Side-chain changes in a nanobody designed against an ArnR1-like winged helix-turn-helix protein

The site on this Parvarchaeum protein poses a mixed chemical problem. Nonpolar side chains from its helices and strands form a patch that a partner can bury, but lysines border that patch and acidic residues lie alongside. A binder has to cover the hydrocarbon while accommodating charges of both signs.

The target sequence is MGFADSKKSINKLFLRDKPFLLLRTINESTQPVYATLLSKKIDCSYAYIVKLIKIMNKMDLIDFEVRDRKKIINLTQKGKKIFKILYELEH

The starting design, a nanobody of 117 residues, is QVQLAESGGGLVQPGGSLRLSCSASGGYSSINIMGWYRQAPGKQRELVASINRRDPDRTNYADSVKGRFTISRDNVEKRVYLEMNNLKPEDTAVYYCNAATFTDDYWGQGTQVTVSS

Residues are numbered sequentially along each chain, without an antibody numbering scheme. Every structure and binding outcome described here is a computational prediction, with no measurement behind it.

In the starting model, the binder's CDR3 loop meets the nonpolar patch, CDR1 lies against the target strand carrying F64, and CDR2 faces the target's acidic D60, D63 and E65. In each round, a script makes swaps in the parent, meaning the best design so far. Swapped positions always belong to the binder.

1. Three swaps come together: R to Q at position 54, F to Y at position 102 and T to V at position 103. R54 in CDR2 forms salt bridges with the target's D60 and D63. In CDR3, F102 nestles among target A35, V50, I53, F64, K71 and I73, with a backbone hydrogen bond to K71, while T103 rests against target K54. Under these swaps the interface is predicted to weaken, and the parent stays. The variant cannot be placed reliably on the target. Lost charge pairing or a hydroxyl in a nonpolar pocket could be responsible, but the effects cannot be separated.

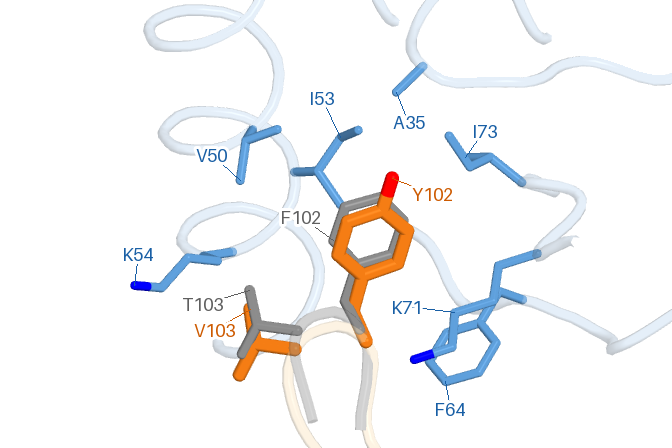
F to Y at position 102 and T to V at position 103 near target I53, K54 and F64, with old side chains gray, new ones orange and target residues blue. Throughout, dashed lines are the polar contacts of just the one model drawn; only those that persist from model to model count as bonds in the text.

2. The swaps are I to L at position 33, R to K at position 58 and F to W at position 102. I33 in CDR1 lies along the target's F64, E65 and V66, R58 in CDR2 pairs with target E65, and F102 occupies the nonpolar patch. The computed verdict is an impaired binder, which is set aside. Its binding geometry is uncertain. Each swap keeps the chemical class while altering shape or reach, which suggests that class alone is not enough at one or more of these positions.

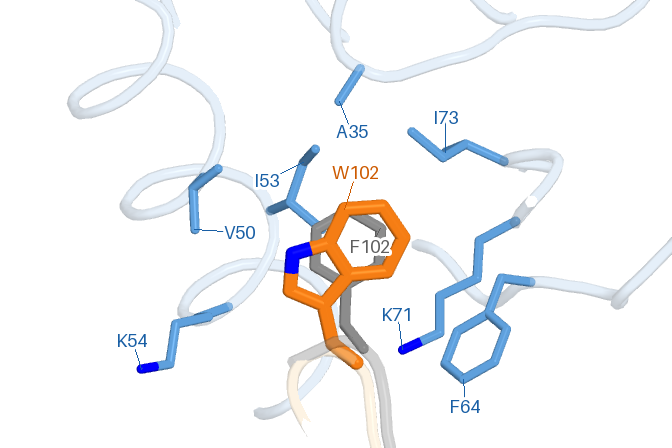
F to W at position 102, shown with target V50, I53, F64 and I73.

3. A lone swap, F to L at position 102, replaces the ring that contacts the target's I53, F64 and their neighbors. In the prediction, the variant looks neither better nor worse than the parent, which is retained. An aromatic ring may therefore be dispensable here, although the model gives no trustworthy arrangement to show what leucine touches.

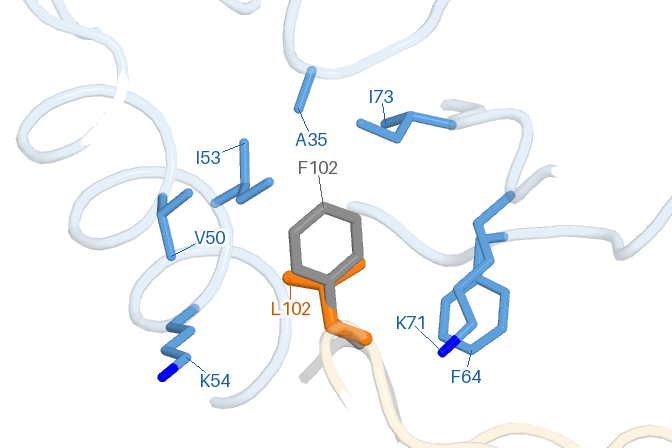
F to L at position 102 amid target A35, I53, F64 and I73.

4. The swap is N to Y at position 32 in CDR1, where asparagine hydrogen-bonds to the target's N57 and D63 and leans on its F64. Predicted affinity holds steady, and the parent is unchanged. Tyrosine gives up those hydrogen bonds and lies against target F64 and K71. The binder's R58 trades its salt bridge with E65 for a bond to the F64 backbone, T103 gains a bond to target K54, and I33 loses touch with F64 and E65. Gains and losses appear to cancel.

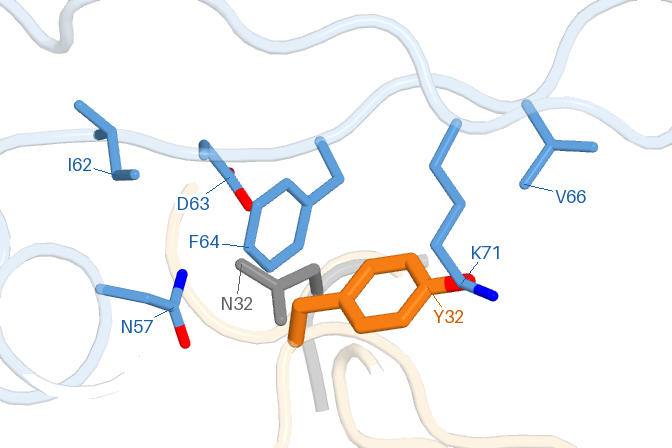
N to Y at position 32, with target N57, D63, F64 and K71.

5. This round pairs I to R at position 33 with D to E at position 104. I33 covers the target's F64 to V66, whereas D104 in CDR3 only grazes target K71. The modelled interaction suffers, and neither swap is kept. No dependable structure emerges. A long, charged arginine may be a poor replacement for a compact hydrocarbon against this strand, though the glutamate could also contribute.

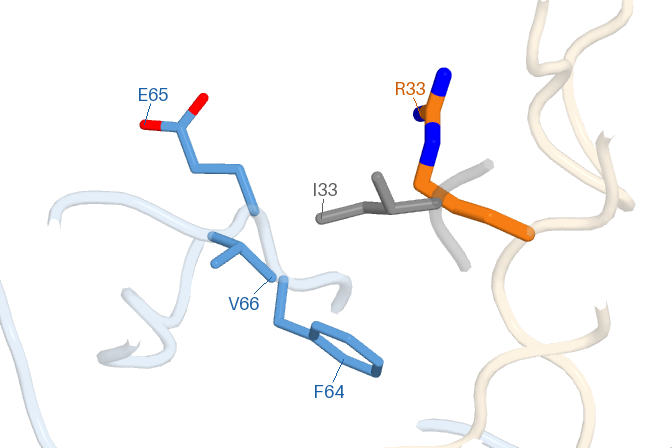
I to R at position 33 beside target F64, E65 and V66.

6. The swap is N to R at position 52 in CDR2, where asparagine hydrogen-bonds to the target's D63. Modelling suggests that the binder loses affinity, so the parent stands. The new contacts are unresolved. Arginine complements the nearby acids in charge, but in this parent that seems insufficient, perhaps because the longer side chain needs a different seating of the loops.

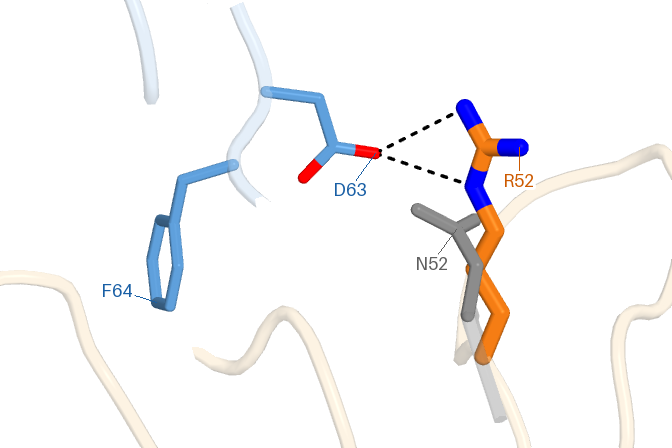
N to R at position 52 next to target D63 and F64.

7. The swaps are N to L at position 32, F to L at position 102 and T to R at position 103. N32 bonds to the target's N57 and D63, F102 sits in the nonpolar patch, and T103 touches target K54. The interface is expected to become weaker, and the variant is dropped. It has no well-defined placement. Since L102 alone makes little difference, suspicion falls on the other swaps or the combination: L32 cannot hydrogen-bond through its side chain, and R103 brings positive charge toward a lysine.

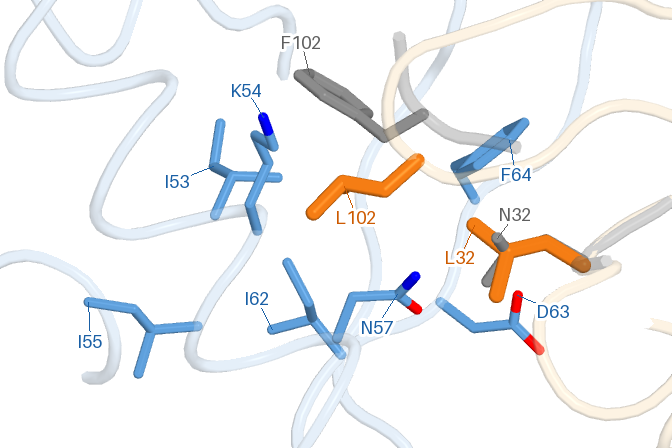
F to L at position 102 and N to L at position 32, overlaid on the parent's pose near target I53, N57, D63 and F64.

8. The swap N to D at position 52 alters the amide that bonds to the target's D63. The predicted verdict is an impaired binder, and the parent remains. The model does not settle on a complex. Aspartate is almost the same size as asparagine, so repulsion from target D63 and E65 is a plausible cause.

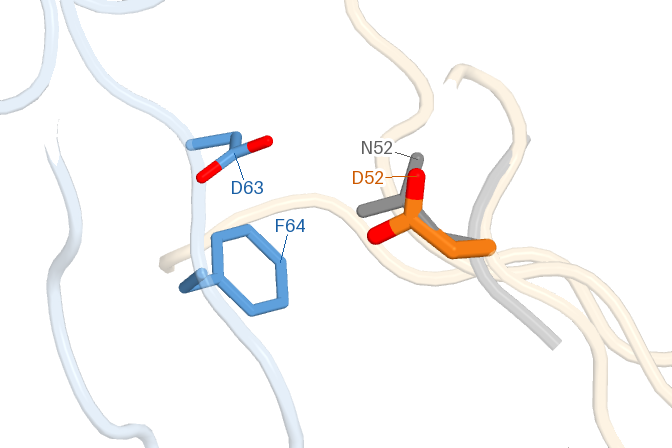
N to D at position 52, with target D63 and F64.

9. Here N to Y at position 32 accompanies T to Y at position 103. The old residues contact the target's N57, D63 and F64, and its K54, respectively. By computation the variant looks like a worse binder than the parent, and it is not pursued. Its pose is unreliable. Because Y32 alone is tolerated, the likely difficulty is the broad, rigid ring at 103, either by itself or together with Y32.

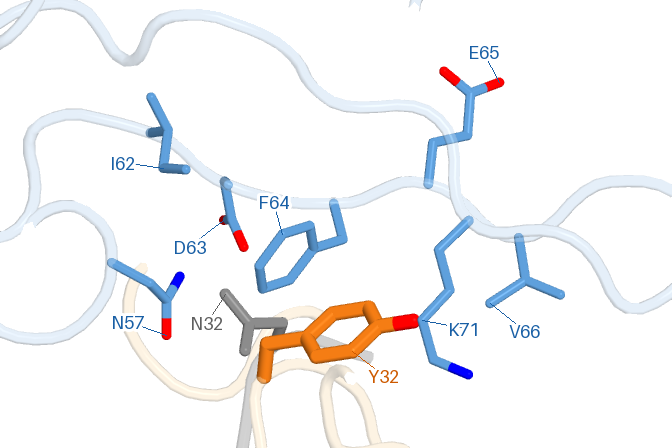
N to Y at position 32 near target N57, D63, F64 and K71.

10. The swaps are R to S at position 54 and D to N at position 104. R54 bridges the target's D60 and D63, and D104 brushes target K71. Predicted affinity declines, leaving the parent in place. No firm contacts can be assigned. Both swaps remove a charge facing an opposite one. As in round 1, losing R54 is a reasonable suspect, but neither round isolates it.

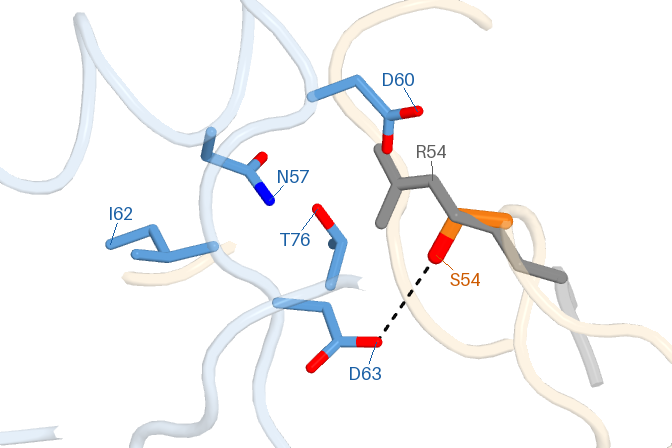
R to S at position 54, shown with target N57, D60 and D63.

11. The swap is A to K at position 100 in CDR3, where the alanine methyl meets the target's F64. The predicted interaction benefits, and the K100 variant becomes the parent. Lysine makes only glancing contact with target F64 and V66. Elsewhere, the binder's R54 settles against D63 and I33 loses contact with E65. The lysine's hydrocarbon stem may offer some cover to the strand, but these small changes do not clearly explain the gain.

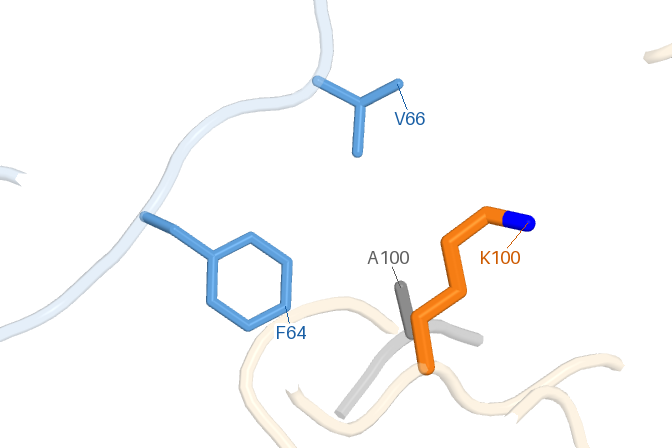
A to K at position 100 beside target F64 and V66.

12. The swaps are R to H at position 58, K to L at position 100 and T to I at position 101. R58 pairs with the target's E65, K100 skims its F64 and V66, and T101 makes a backbone hydrogen bond to its K71. Modelling suggests a large loss of affinity, and the parent is kept. The variant finds no convincing placement. Histidine is short and mostly neutral, so it probably cannot sustain the salt bridge, while the CDR3 swaps may disturb the loop. Their individual shares are unknown.

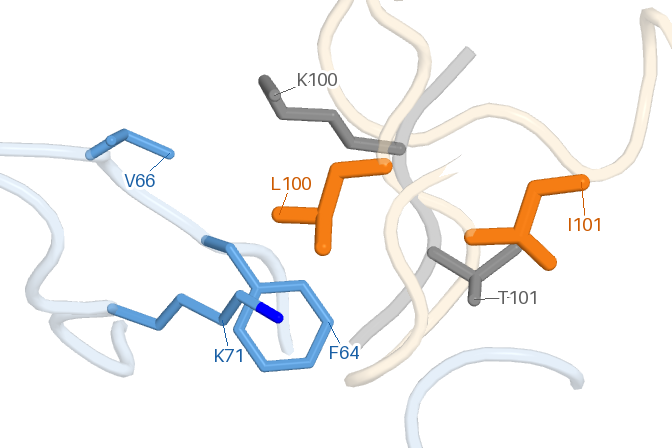
K to L at position 100 and T to I at position 101, with target F64, V66 and K71.

13. The swap is N to K at position 32, replacing the side chain that bonds to the target's N57 and D63 and touches its F64. The interface is predicted to become far weaker, so N32 stays. There is no reliable structure to inspect. Since the larger tyrosine is tolerated in round 4, bulk alone is an unlikely explanation. A positive charge may be hard to accommodate against F64, particularly with the binder's K100 now also there.

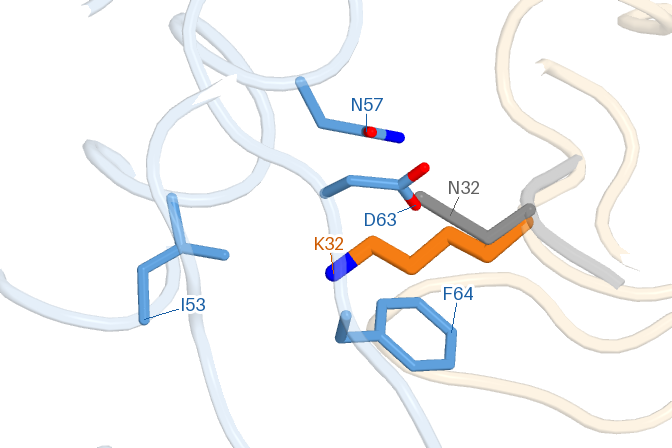
N to K at position 32, overlaid on the parent's pose with target I53, N57, D63 and F64.

14. The swaps are R to Y at position 58, F to N at position 102 and T to D at position 103. R58 pairs with the target's E65, F102 contacts its A35, I53, F64, K71 and I73, and T103 rests on its K54. The computed verdict is a severely impaired binder, which is discarded. Its position on the target is undetermined. Polar groups would be costly to bury in the nonpolar patch, and tyrosine cannot form a salt bridge, so several causes are possible.

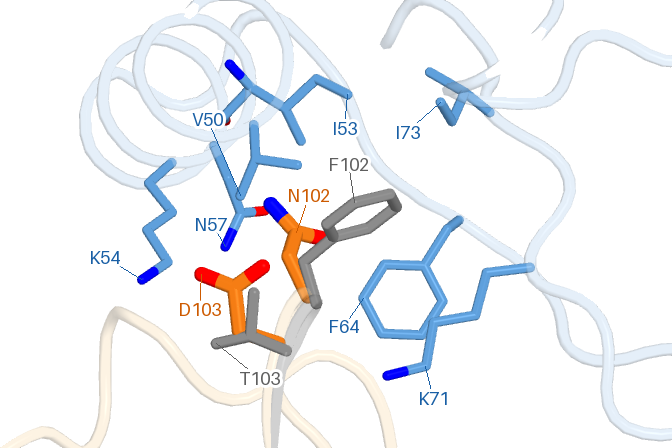
F to N at position 102 and T to D at position 103, overlaid on the parent's pose near target V50, I53, K54 and F64.

15. This round combines N to R at position 52 with F to I at position 102. N52 bonds to the target's D63, while F102 lies in the patch and bonds to K71 through its backbone. In the prediction the variant looks like a better binder, and it becomes the parent. R52 forms salt bridges with target D63 and E65 and a hydrogen bond to the F64 backbone. I102 sits differently from phenylalanine, against target I53, K54, N57, I62 and F64. The binder's K100 now rests fully on F64 and V66, and T103 reaches I53, although S30 and N32 lose their bonds to N57 and R54 eases away from D63. Given round 6, the value of R52 seems to depend on context, with I102, K100 or both perhaps allowing it to seat.

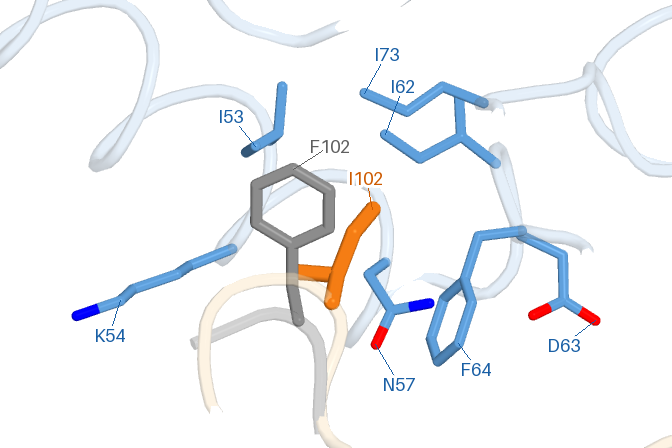
F to I at position 102 among target I53, K54, N57, I62 and F64.

16. The swap is R to T at position 53, a CDR2 residue with no persistent target contact. Predicted affinity improves, and T53 is carried forward. Threonine makes no lasting contact either, but the binder's N32 and R54 gain hydrogen bonds to target N57, while N32 releases D63. The effect is presumably indirect: removing the middle of three consecutive arginines may relieve repulsion and let the loop settle.

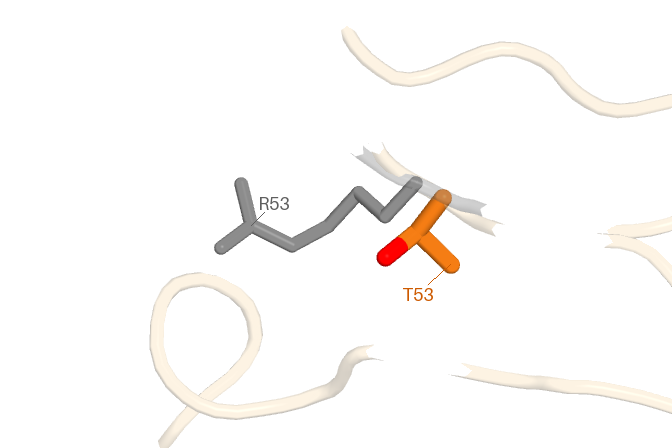
R to T at position 53, with no target residue close enough to be drawn.

17. The swap I to F at position 102 restores the starting residue in place of one that touches the target's I53, K54, N57, I62 and F64. The modelled interaction suffers greatly, and I102 is retained. The ring returns toward target V50, K71 and I73, regaining the backbone bond to K71, and the binder's S30 and N32 recover bonds to N57 and D63, respectively. However, R52 loses its salt bridge with E65, and both I33 and K100 leave F64. This isolates the value of isoleucine in this parent, where its compact, branched shape probably lets the neighboring residues engage the strand.

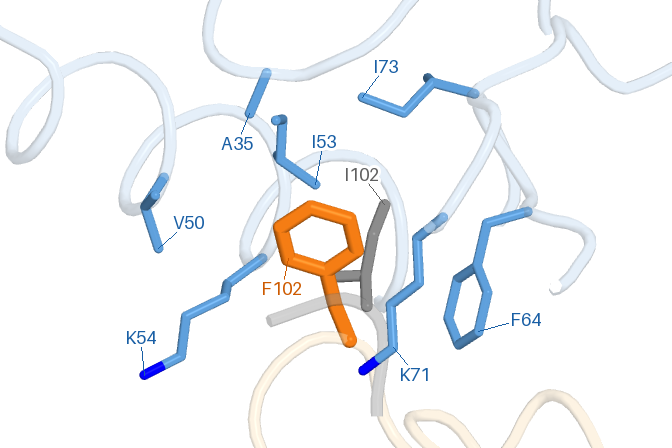
I to F at position 102, shown with target V50, I53, F64, K71 and I73.

18. The swaps are S to D at position 29, I to V at position 31 and T to M at position 103. The two CDR1 residues have no consistent target contact, while T103 touches the target's I53 and K54. Modelling suggests that the binder gains affinity, and all three swaps are kept. D29 and V31 likewise form no steady contacts. M103 retains I53 and K54 and extends to target A35 and V50, which phenylalanine at 102 covers in the starting design. A flexible, nonpolar chain filling that space is the likeliest explanation, though the CDR1 swaps may act indirectly.

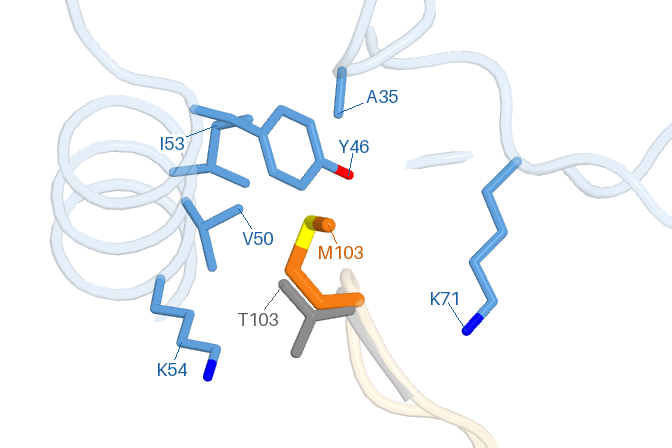
T to M at position 103 near target A35, V50, I53 and K54.

The round 18 variant is the best design overall. It carries D29, V31, R52, T53, K100, I102 and M103, and is predicted to bind far better than the starting design, with a confidently modelled interface.

Its sequence is QVQLAESGGGLVQPGGSLRLSCSASGGYDSVNIMGWYRQAPGKQRELVASIRTRDPDRTNYADSVKGRFTISRDNVEKRVYLEMNNLKPEDTAVYYCNAKTIMDDYWGQGTQVTVSS

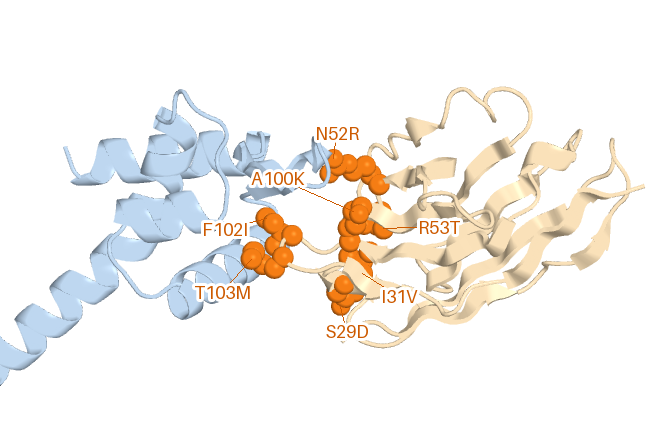
The whole final complex, with the target pale blue, the binder pale orange and side chains that differ from the start as orange spheres.

For this target, the predictions favor a nonpolar center with well-placed charges around it. In CDR3, that means a compact, branched I102 against the target's I53, I62 and F64, and a flexible M103 reaching its A35 and V50. The binder's K100, I33 and N32 cover target F64, with the neutral N32 also bonding to N57. Target K71 is held by the backbones of T101 and D104 and by a salt bridge from D105. In CDR2, the models favor arginines at 52, 54 and 58 to meet the target's D60, D63 and E65, with threonine at 53, although R52 succeeds only alongside K100 and I102.

The clearest things to avoid, according to the predictions, are lysine at 32, aspartate at 52 and phenylalanine at 102 once the surrounding swaps are in place. Removing R54 or R58, making 102 polar, and putting a charge or a ring at 103 also appear unfavorable, though that evidence comes only from combined swaps.